User: The target is a bacterial YCII-related domain-containing protein: MQFMLQYYYDPTTQPAEDSPEAACEFQEWMARAKAMAEAGVSVAGAPLLPPETATTIRKTRGSFTTTDGPFAETKEVLGGFDLIEVADLDAALEWARNVPGDSGTVEVRPVMNLDDLG

The starting antibody Fv, numbered sequentially along each chain, is: VH: EVQLVESGGGLVQPGGSLRLSCAASGYTLSNHYVHWVRQAPGKGLEWIGGINPRNGVPIFSPKFKGRFTISADTSKNTAYLQMNSLRAEDTAVYYCARALVYNIFDYWGQGTLVTVSS VL: DIQMTQSPSSLSASVGDRVTITCRASSSISVYALHWYQQKPGKAPKLLIYSATILESGVPSRFSGSRSGTDFTLTISSLQPEDFATYYCQQSYFGTTFGQGTKVEIK

Co-folded model of the target and the binder:
């Protein structure tokens, strides 16, 4: 089964980007990502650029508006994702609990299977 | 031990085609992205593109899109670079490299020389 | 495309010298998207530092990396004979581009 793991963080509580604390946490994220790849569960994954780099396109009744920034301003912002292939939700939750740091949110959502042969 | 071994280089006439192979050992090819980087004699490194071997989807530097294709055969643990309409400026050593997450190239092959001349 | 400009293009130094190499991005990039490689003549590149500051396993502690704005710096605190090589930076923020390289030669 495939699951999308989405990682959210509160930008007001993050250490400075070039601080030793940020580098240490990033190294833990990299070690986790490597472990997922070596276990064969990683399908895709990436950190996202900061939300101010986003562009939002809204379609309303066939017309488009384009705005800079994310579609919503929220306390926690999406910082990255992993698409994983594991046996079940319990396996996905085990990987979700294995995130570095002492705070943050992981949303685990099953991916719809569009392969209908079976 | 992780190893990448390029092969298929050699002398080819302008306008010709060549397929390079990147045989991986010590890990499962589908667990990591594979990239191609070239280096003309006495020059710097130039990224060509890469592939996710799990889904077969390539990415390319804009410079190389259209003339080169990248593929992978996970049953042979091998990635490929197909080069068409070769020109003298394509003369280079061609490396394949394994990417850690976030396009960090942690293992490189020894390279294979491609010489394009009459 | 993001261009990476290294300086100097080459330098001559003696064993024991402190060496500094700079890589400048043409636009702002994340510190996590900048990596450094060492290449000796006739050999493939070797990863030294990833994400600007993190040493790859087995790399000596005399190597270090830092960022100031769009300038990224590789420092060798006390140059050793095995450090004479060409050094490349790589950005992976948008696609991938390498700097043109910095050759470190014996004086």

Where does it sit?

Reply: On the target's helical face from Ala22 to Glu38, the strand and loop residues from Gly40 to Pro50, and a loop bearing Glu17. Every structure and outcome here is a model prediction, not a measurement.

User: Heavy-chain His32, in CDR-H1, hydrogen-bonds to target Glu38. Would H32F hurt the binder's grip?

Reply: No, it is predicted to improve it, and this variant becomes the incumbent. Phe32 packs against target Ala37 and Glu38, suggesting that covering this stretch of helix is worth more than the hydrogen bond.

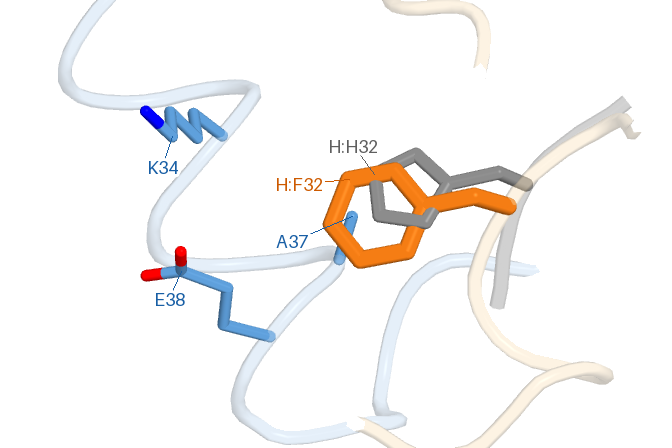
Heavy-chain H32F beside target Lys34, Ala37 and Glu38, with the old side chain gray, the new orange and target residues blue. The close-ups each come from a single predicted structure, whose polar contacts are dashed; some don't hold up in repeat predictions, and the text doesn't count them.

User: Light-chain Ala52, in CDR-L2, has no steady target contact. How would A52G fare?

Reply: Likely on par with the incumbent, which stays. Glycine makes no contact either, so the methyl group seems dispensable.

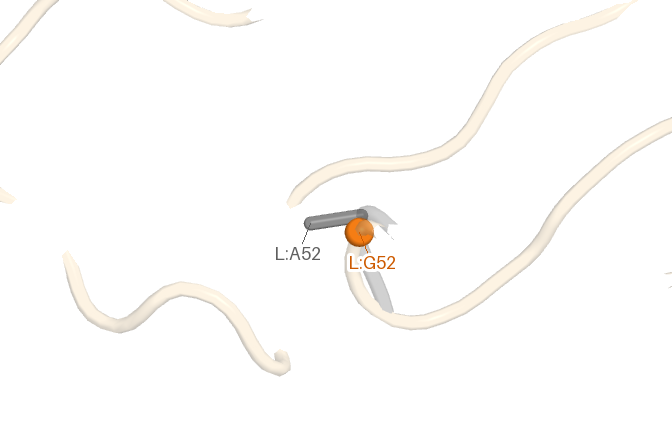
Light-chain A52G, with no target residue close enough to draw.

User: Light-chain Ile54 rests on target Ala23 and Gln27. Would light-chain A52G/I54F help or hurt?

Reply: Neither, by prediction, so both mutations are dropped. Phe54 also reaches target Phe26, but light-chain Arg67 loses a salt bridge to target Asp18, perhaps offsetting the gain.

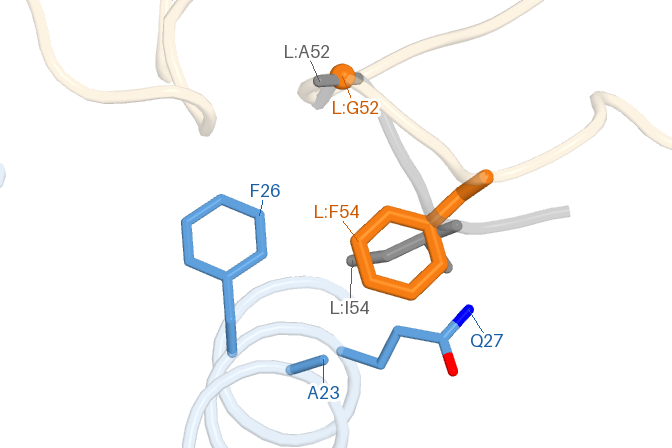
Light-chain A52G/I54F with target Ala23, Phe26 and Gln27.

User: Take heavy-chain V101T with light-chain V31I/Y32F/I54F. The old residues touch target Met30, Glu17, Phe26 and Ala23 with Gln27, respectively. Is affinity enhanced?

Reply: Yes, predicted affinity rises, and all four carry forward. Thr101 and Ile31 keep the old contacts. Light-chain Phe32 spreads across target Glu17, Ala22, Ala23 and Phe26, while Phe54 adds Phe26. Heavy-chain Asn52 gains a hydrogen bond to target Val43's backbone. Enclosing Phe26 with aromatic rings plausibly helps, but no single mutation can be credited.

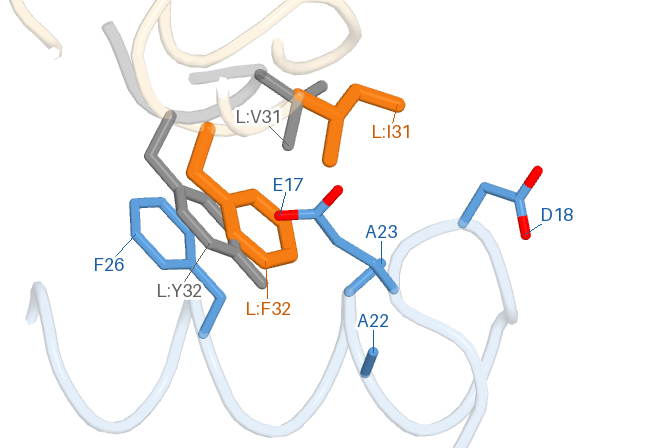
Light-chain V31I/Y32F with target Glu17, Ala22, Ala23 and Phe26.

User: Neither heavy-chain Asn55 nor light-chain Glu56 steadily touches the target. Would heavy-chain N55I with light-chain E56Q weaken the grip?

Reply: No, modelled binding improves, making this the incumbent. Ile55 only grazes target Val43, and Gln56 makes no steady contact. Shedding a negative charge might suit this acidic target, but the contacts don't explain the gain.

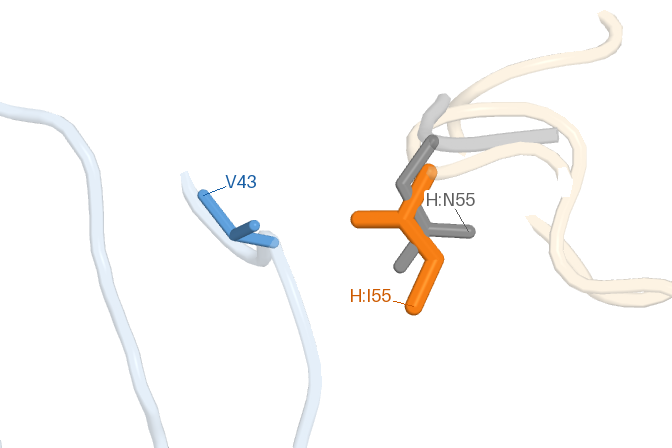
Heavy-chain N55I near target Val43.

User: Heavy-chain Arg54 hydrogen-bonds to the backbone of target Gly40 and Ser42 and lies against Val43. Light-chain Phe32 covers the patch around target Phe26. How would heavy-chain R54H with light-chain F32L fare?

Reply: Likely far worse, so the incumbent stands. His54 keeps only Val43, and Leu32 only Phe26. Light-chain Ser30 and Tyr50 also lose hydrogen bonds to target Glu17 and Gln27. Both replacements probably lack the reach of the originals.

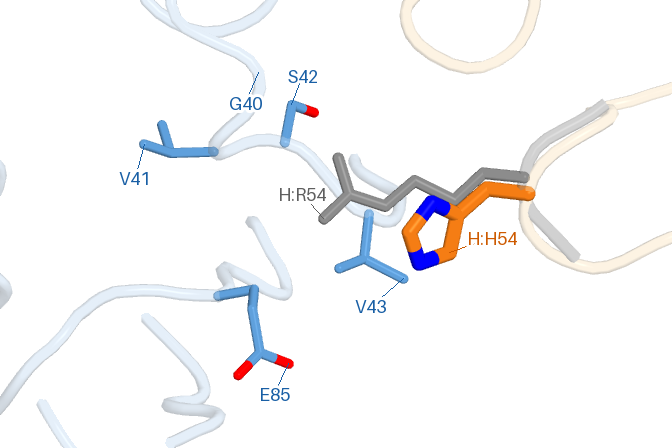
Heavy-chain R54H with target Gly40, Ser42 and Val43.

User: Heavy-chain Phe32 sits on target Ala37 and Glu38, and light-chain Phe54 on Ala23, Phe26 and Gln27. Would heavy-chain F32Q with light-chain F54R help or hurt?

Reply: It is predicted to hurt badly and is dropped. The model cannot place this variant reliably, so its contacts are unknown. Swapping both rings for flexible polar side chains may remove too much hydrophobic packing.

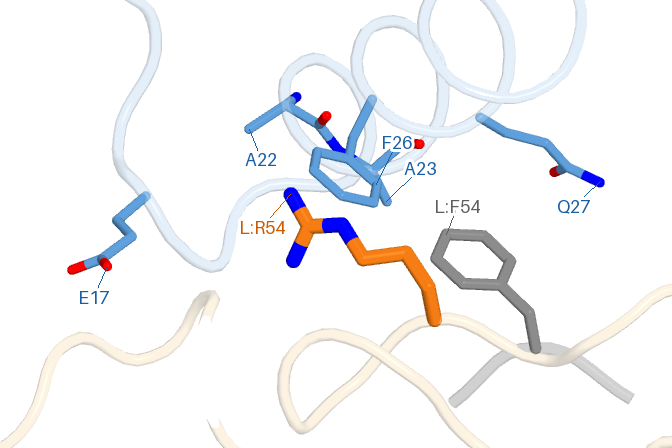
Light-chain F54R with target Ala23, Phe26 and Gln27.

User: Heavy-chain Val34 and Pro58 and light-chain Phe94 all lack steady target contacts. Does heavy-chain V34L/P58T with light-chain F94I enhance affinity?

Reply: Yes, computed affinity is enhanced, and this becomes the incumbent. Ile94 just brushes target Leu49, the other two remain out of contact, and heavy-chain Arg54 now packs against target Ser42. The loops may settle differently, though the contacts explain little.

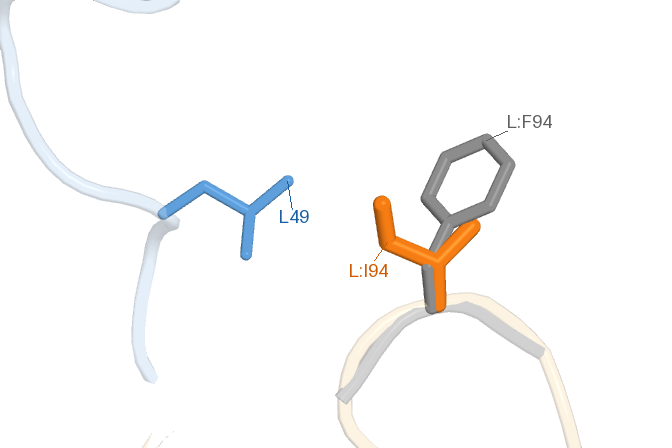
Light-chain F94I near target Leu49.

User: Heavy-chain Arg98 lies near the like-charged target Lys34. Light-chain Ile31, Ser51 and Tyr93 touch target Glu17, Phe26 and Leu49, respectively. Would heavy-chain R98K with light-chain I31A/S51K/Y93L hurt the grip?

Reply: Yes, predicted binding weakens greatly, and the incumbent stays. No dependable binding arrangement emerges. Lysine might crowd target Phe26, and the smaller Ala31 and Leu93 might leave gaps, but the effects cannot be separated.

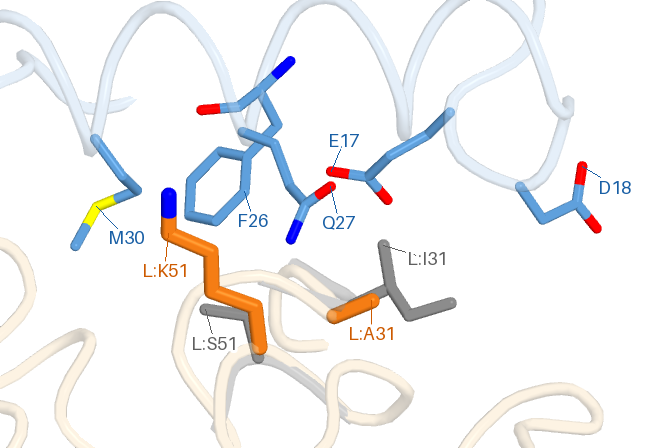
Light-chain I31A/S51K laid onto the earlier design's pose, with target Glu17, Phe26 and Gln27.

User: Heavy-chain Tyr102, in CDR-H3, contacts target Phe26 and Pro47. With Arg98 and light-chain Phe54 placed as before, how would heavy-chain R98G/Y102F with light-chain F54Y fare?

Reply: Likely much worse, so none is kept. Gly98 touches nothing steadily, and Phe102 adds target Met30 while heavy-chain Thr101 loses it. Tyr54 hydrogen-bonds to target Ala23's backbone but leaves Phe26. That lost packing, or glycine loosening the base of CDR-H3, may outweigh relieving the charge repulsion.

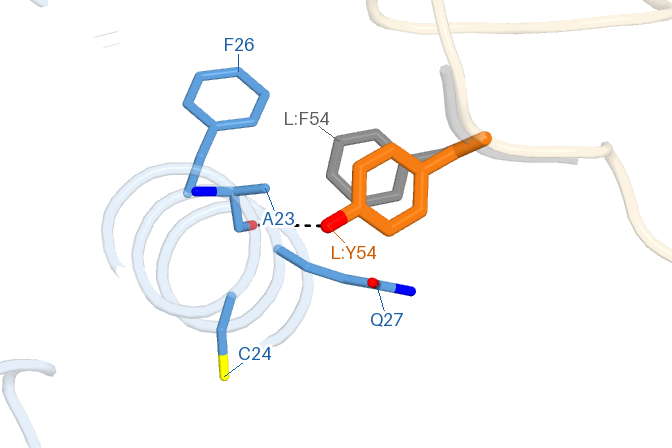
Light-chain F54Y with target Ala23, Phe26 and Gln27.

User: Light-chain Ser30 hydrogen-bonds to target Glu17, which light-chain Phe32 also touches. Would light-chain S30D/F32L help or hurt?

Reply: Hurt, the model predicts, and the incumbent remains. Asp30 replaces the hydrogen bond with a negative charge beside Glu17, and Leu32 again holds only target Phe26. Repulsion and thinner packing could both contribute.

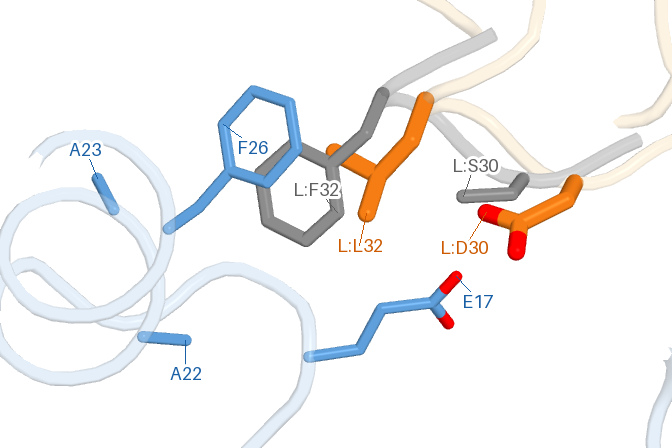
Light-chain S30D/F32L with target Glu17, Ala22, Ala23 and Phe26.

User: Light-chain Ala52 still has no steady target contact. Does A52G enhance affinity in this incumbent?

Reply: No, expected affinity is comparable, and alanine stays. Gly52 again makes no contact.

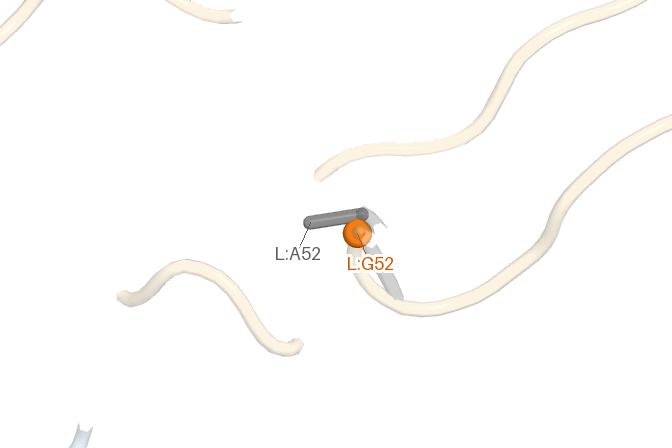
Light-chain A52G, too far from the target for any of its residues to appear.

User: Light-chain framework residue Tyr50 hydrogen-bonds to target Gln27. Heavy-chain Arg54 holds the target backbone, and light-chain Phe32 the Phe26 patch. Would heavy-chain R54N with light-chain F32M/Y50Q hurt the grip?

Reply: Yes, modelled binding weakens, so they are dropped. Gln50 preserves the Gln27 bond. Asn54 bonds to target Ser42 but loses Gly40 and Val43, and Met32 covers only target Ala22 and Phe26. Light-chain Phe54 also slips off Phe26. These seem only partial substitutes.

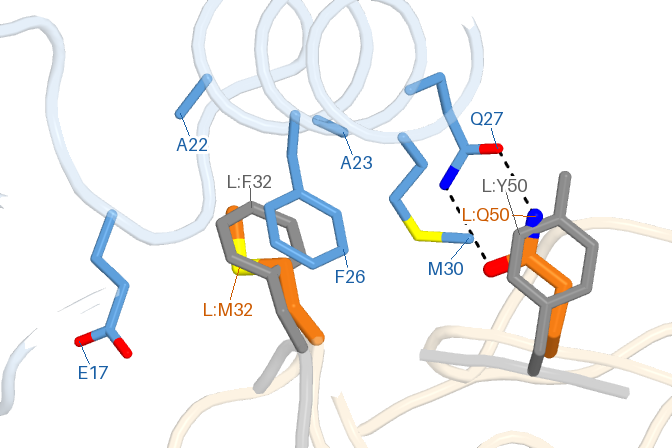
Light-chain F32M/Y50Q with target Ala22, Phe26 and Gln27.

User: Heavy-chain Val57, in CDR-H2, makes no steady target contact. How would V57A fare?

Reply: Likely level with the incumbent, which stays. Ala57 is also out of contact, and heavy-chain Leu100 settles against target Met30 without apparent benefit.

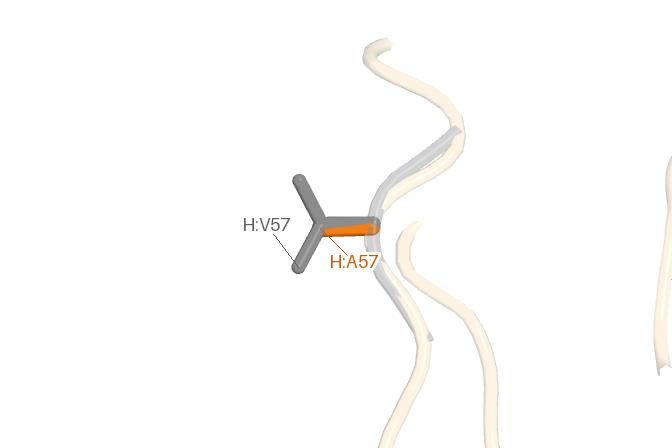
Heavy-chain V57A, with no target residue in drawing range.

User: Light-chain Thr96, in CDR-L3, is also off the interface. Would T96I help or hurt?

Reply: Neither, according to the prediction, so threonine stays. Ile96 finds no target surface to bury, which probably explains the tie.

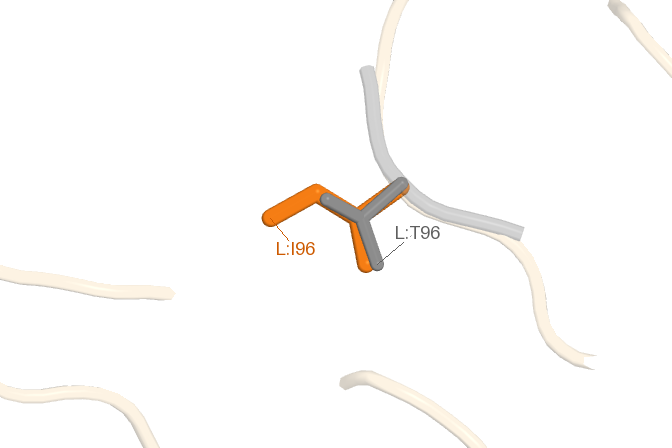
Light-chain T96I, with no target residue near enough to show.

User: Heavy-chain Arg54 spans target Gly40, Ser42 and Val43, and light-chain Phe32 spans target Glu17 to Phe26. Does heavy-chain R54L with light-chain F32L enhance affinity?

Reply: No, predicted affinity falls sharply, and the incumbent stands. Leu54 touches Val43, but its side chain cannot hydrogen-bond. Leu32 keeps just Phe26, and light-chain Ser30 loses Glu17. As with histidine, the missing backbone bonds probably deepen the loss.

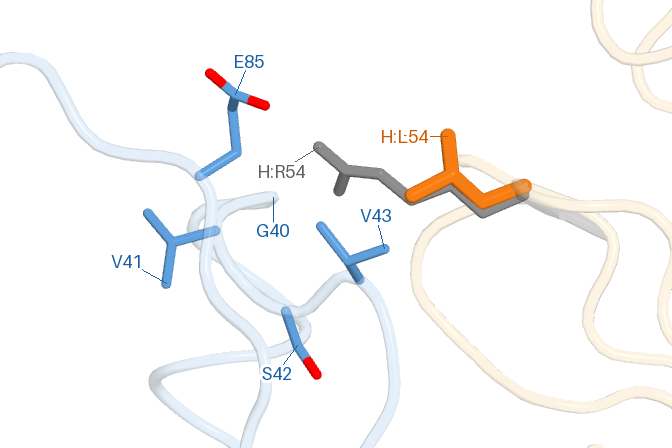
Heavy-chain R54L with target Gly40, Ser42 and Val43.

User: Heavy-chain Leu100 only skims target Met30, while light-chain Phe32 covers its usual patch. Would heavy-chain L100F with light-chain F32L hurt the grip?

Reply: Yes, binding is expected to weaken, and neither is kept. Phe100 packs against Met30, but heavy-chain Ile104 loses that contact. Leu32 again retains only target Phe26, and light-chain Ser30 loses target Glu17. Every variant replacing light-chain Phe32 fares worse, which implicates it, although it is never replaced alone.

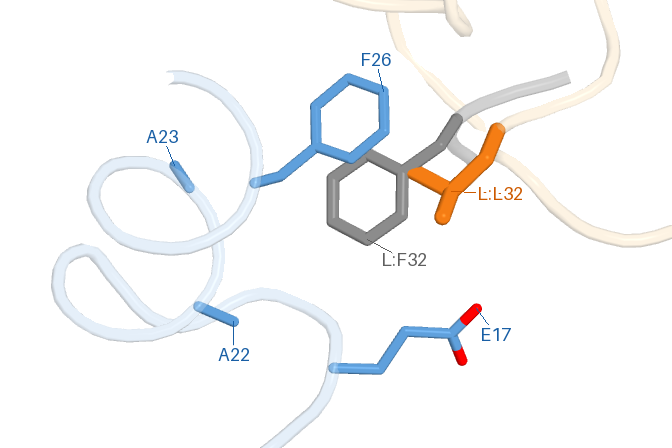
Light-chain F32L with target Glu17, Ala22, Ala23 and Phe26.

User: Which design comes out best overall?

Reply: The one carrying heavy-chain H32F/V34L/N55I/P58T/V101T and light-chain V31I/Y32F/I54F/E56Q/F94I. It is predicted to bind far better than the start, with a confidently modelled interface.

Its sequence is: VH: EVQLVESGGGLVQPGGSLRLSCAASGYTLSNFYLHWVRQAPGKGLEWIGGINPRIGVTIFSPKFKGRFTISADTSKNTAYLQMNSLRAEDTAVYYCARALTYNIFDYWGQGTLVTVSS VL: DIQMTQSPSSLSASVGDRVTITCRASSSISIFALHWYQQKPGKAPKLLIYSATFLQSGVPSRFSGSRSGTDFTLTISSLQPEDFATYYCQQSYIGTTFGQGTKVEIK

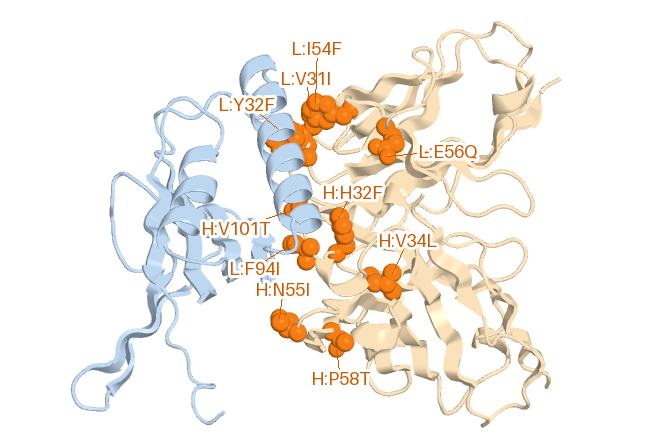
The final complex, target pale blue and binder pale orange, with side chains that differ from the start as orange spheres.

User: What does this target want from a binder?

Reply: The predictions favor hydrophobic cover along its helical face. Target Phe26 is central, surrounded by light-chain Phe32, Phe54 and the small Ser51, plus heavy-chain Tyr102. Heavy-chain Thr101 and Ile104 cover target Met30, and light-chain Tyr93 covers target Leu49. Heavy-chain Phe32, against target Ala37 and Glu38, is the only improvement isolated by a single mutation.

Around that core, they favor hydrogen-bond donors: the long heavy-chain Arg54 for the backbone of target Gly40 and Ser42, and heavy-chain Asn31 and Asn52 for that of Ala37 and Val43. Light-chain Tyr50 bonds to target Gln27, while light-chain Ser30 and Arg67 offer neutral and positive partners for target Glu17.

The evidence on what to avoid comes from combined mutations, so it is less certain. The predictions disfavor nonaromatic residues at light-chain position 32, shorter ones at heavy-chain position 54, polar replacements for the interface phenylalanines, and an acid beside target Glu17. Both variants altering heavy-chain Arg98 fare badly, despite its nearness to target Lys34. Single mutations away from the interface make little predicted difference.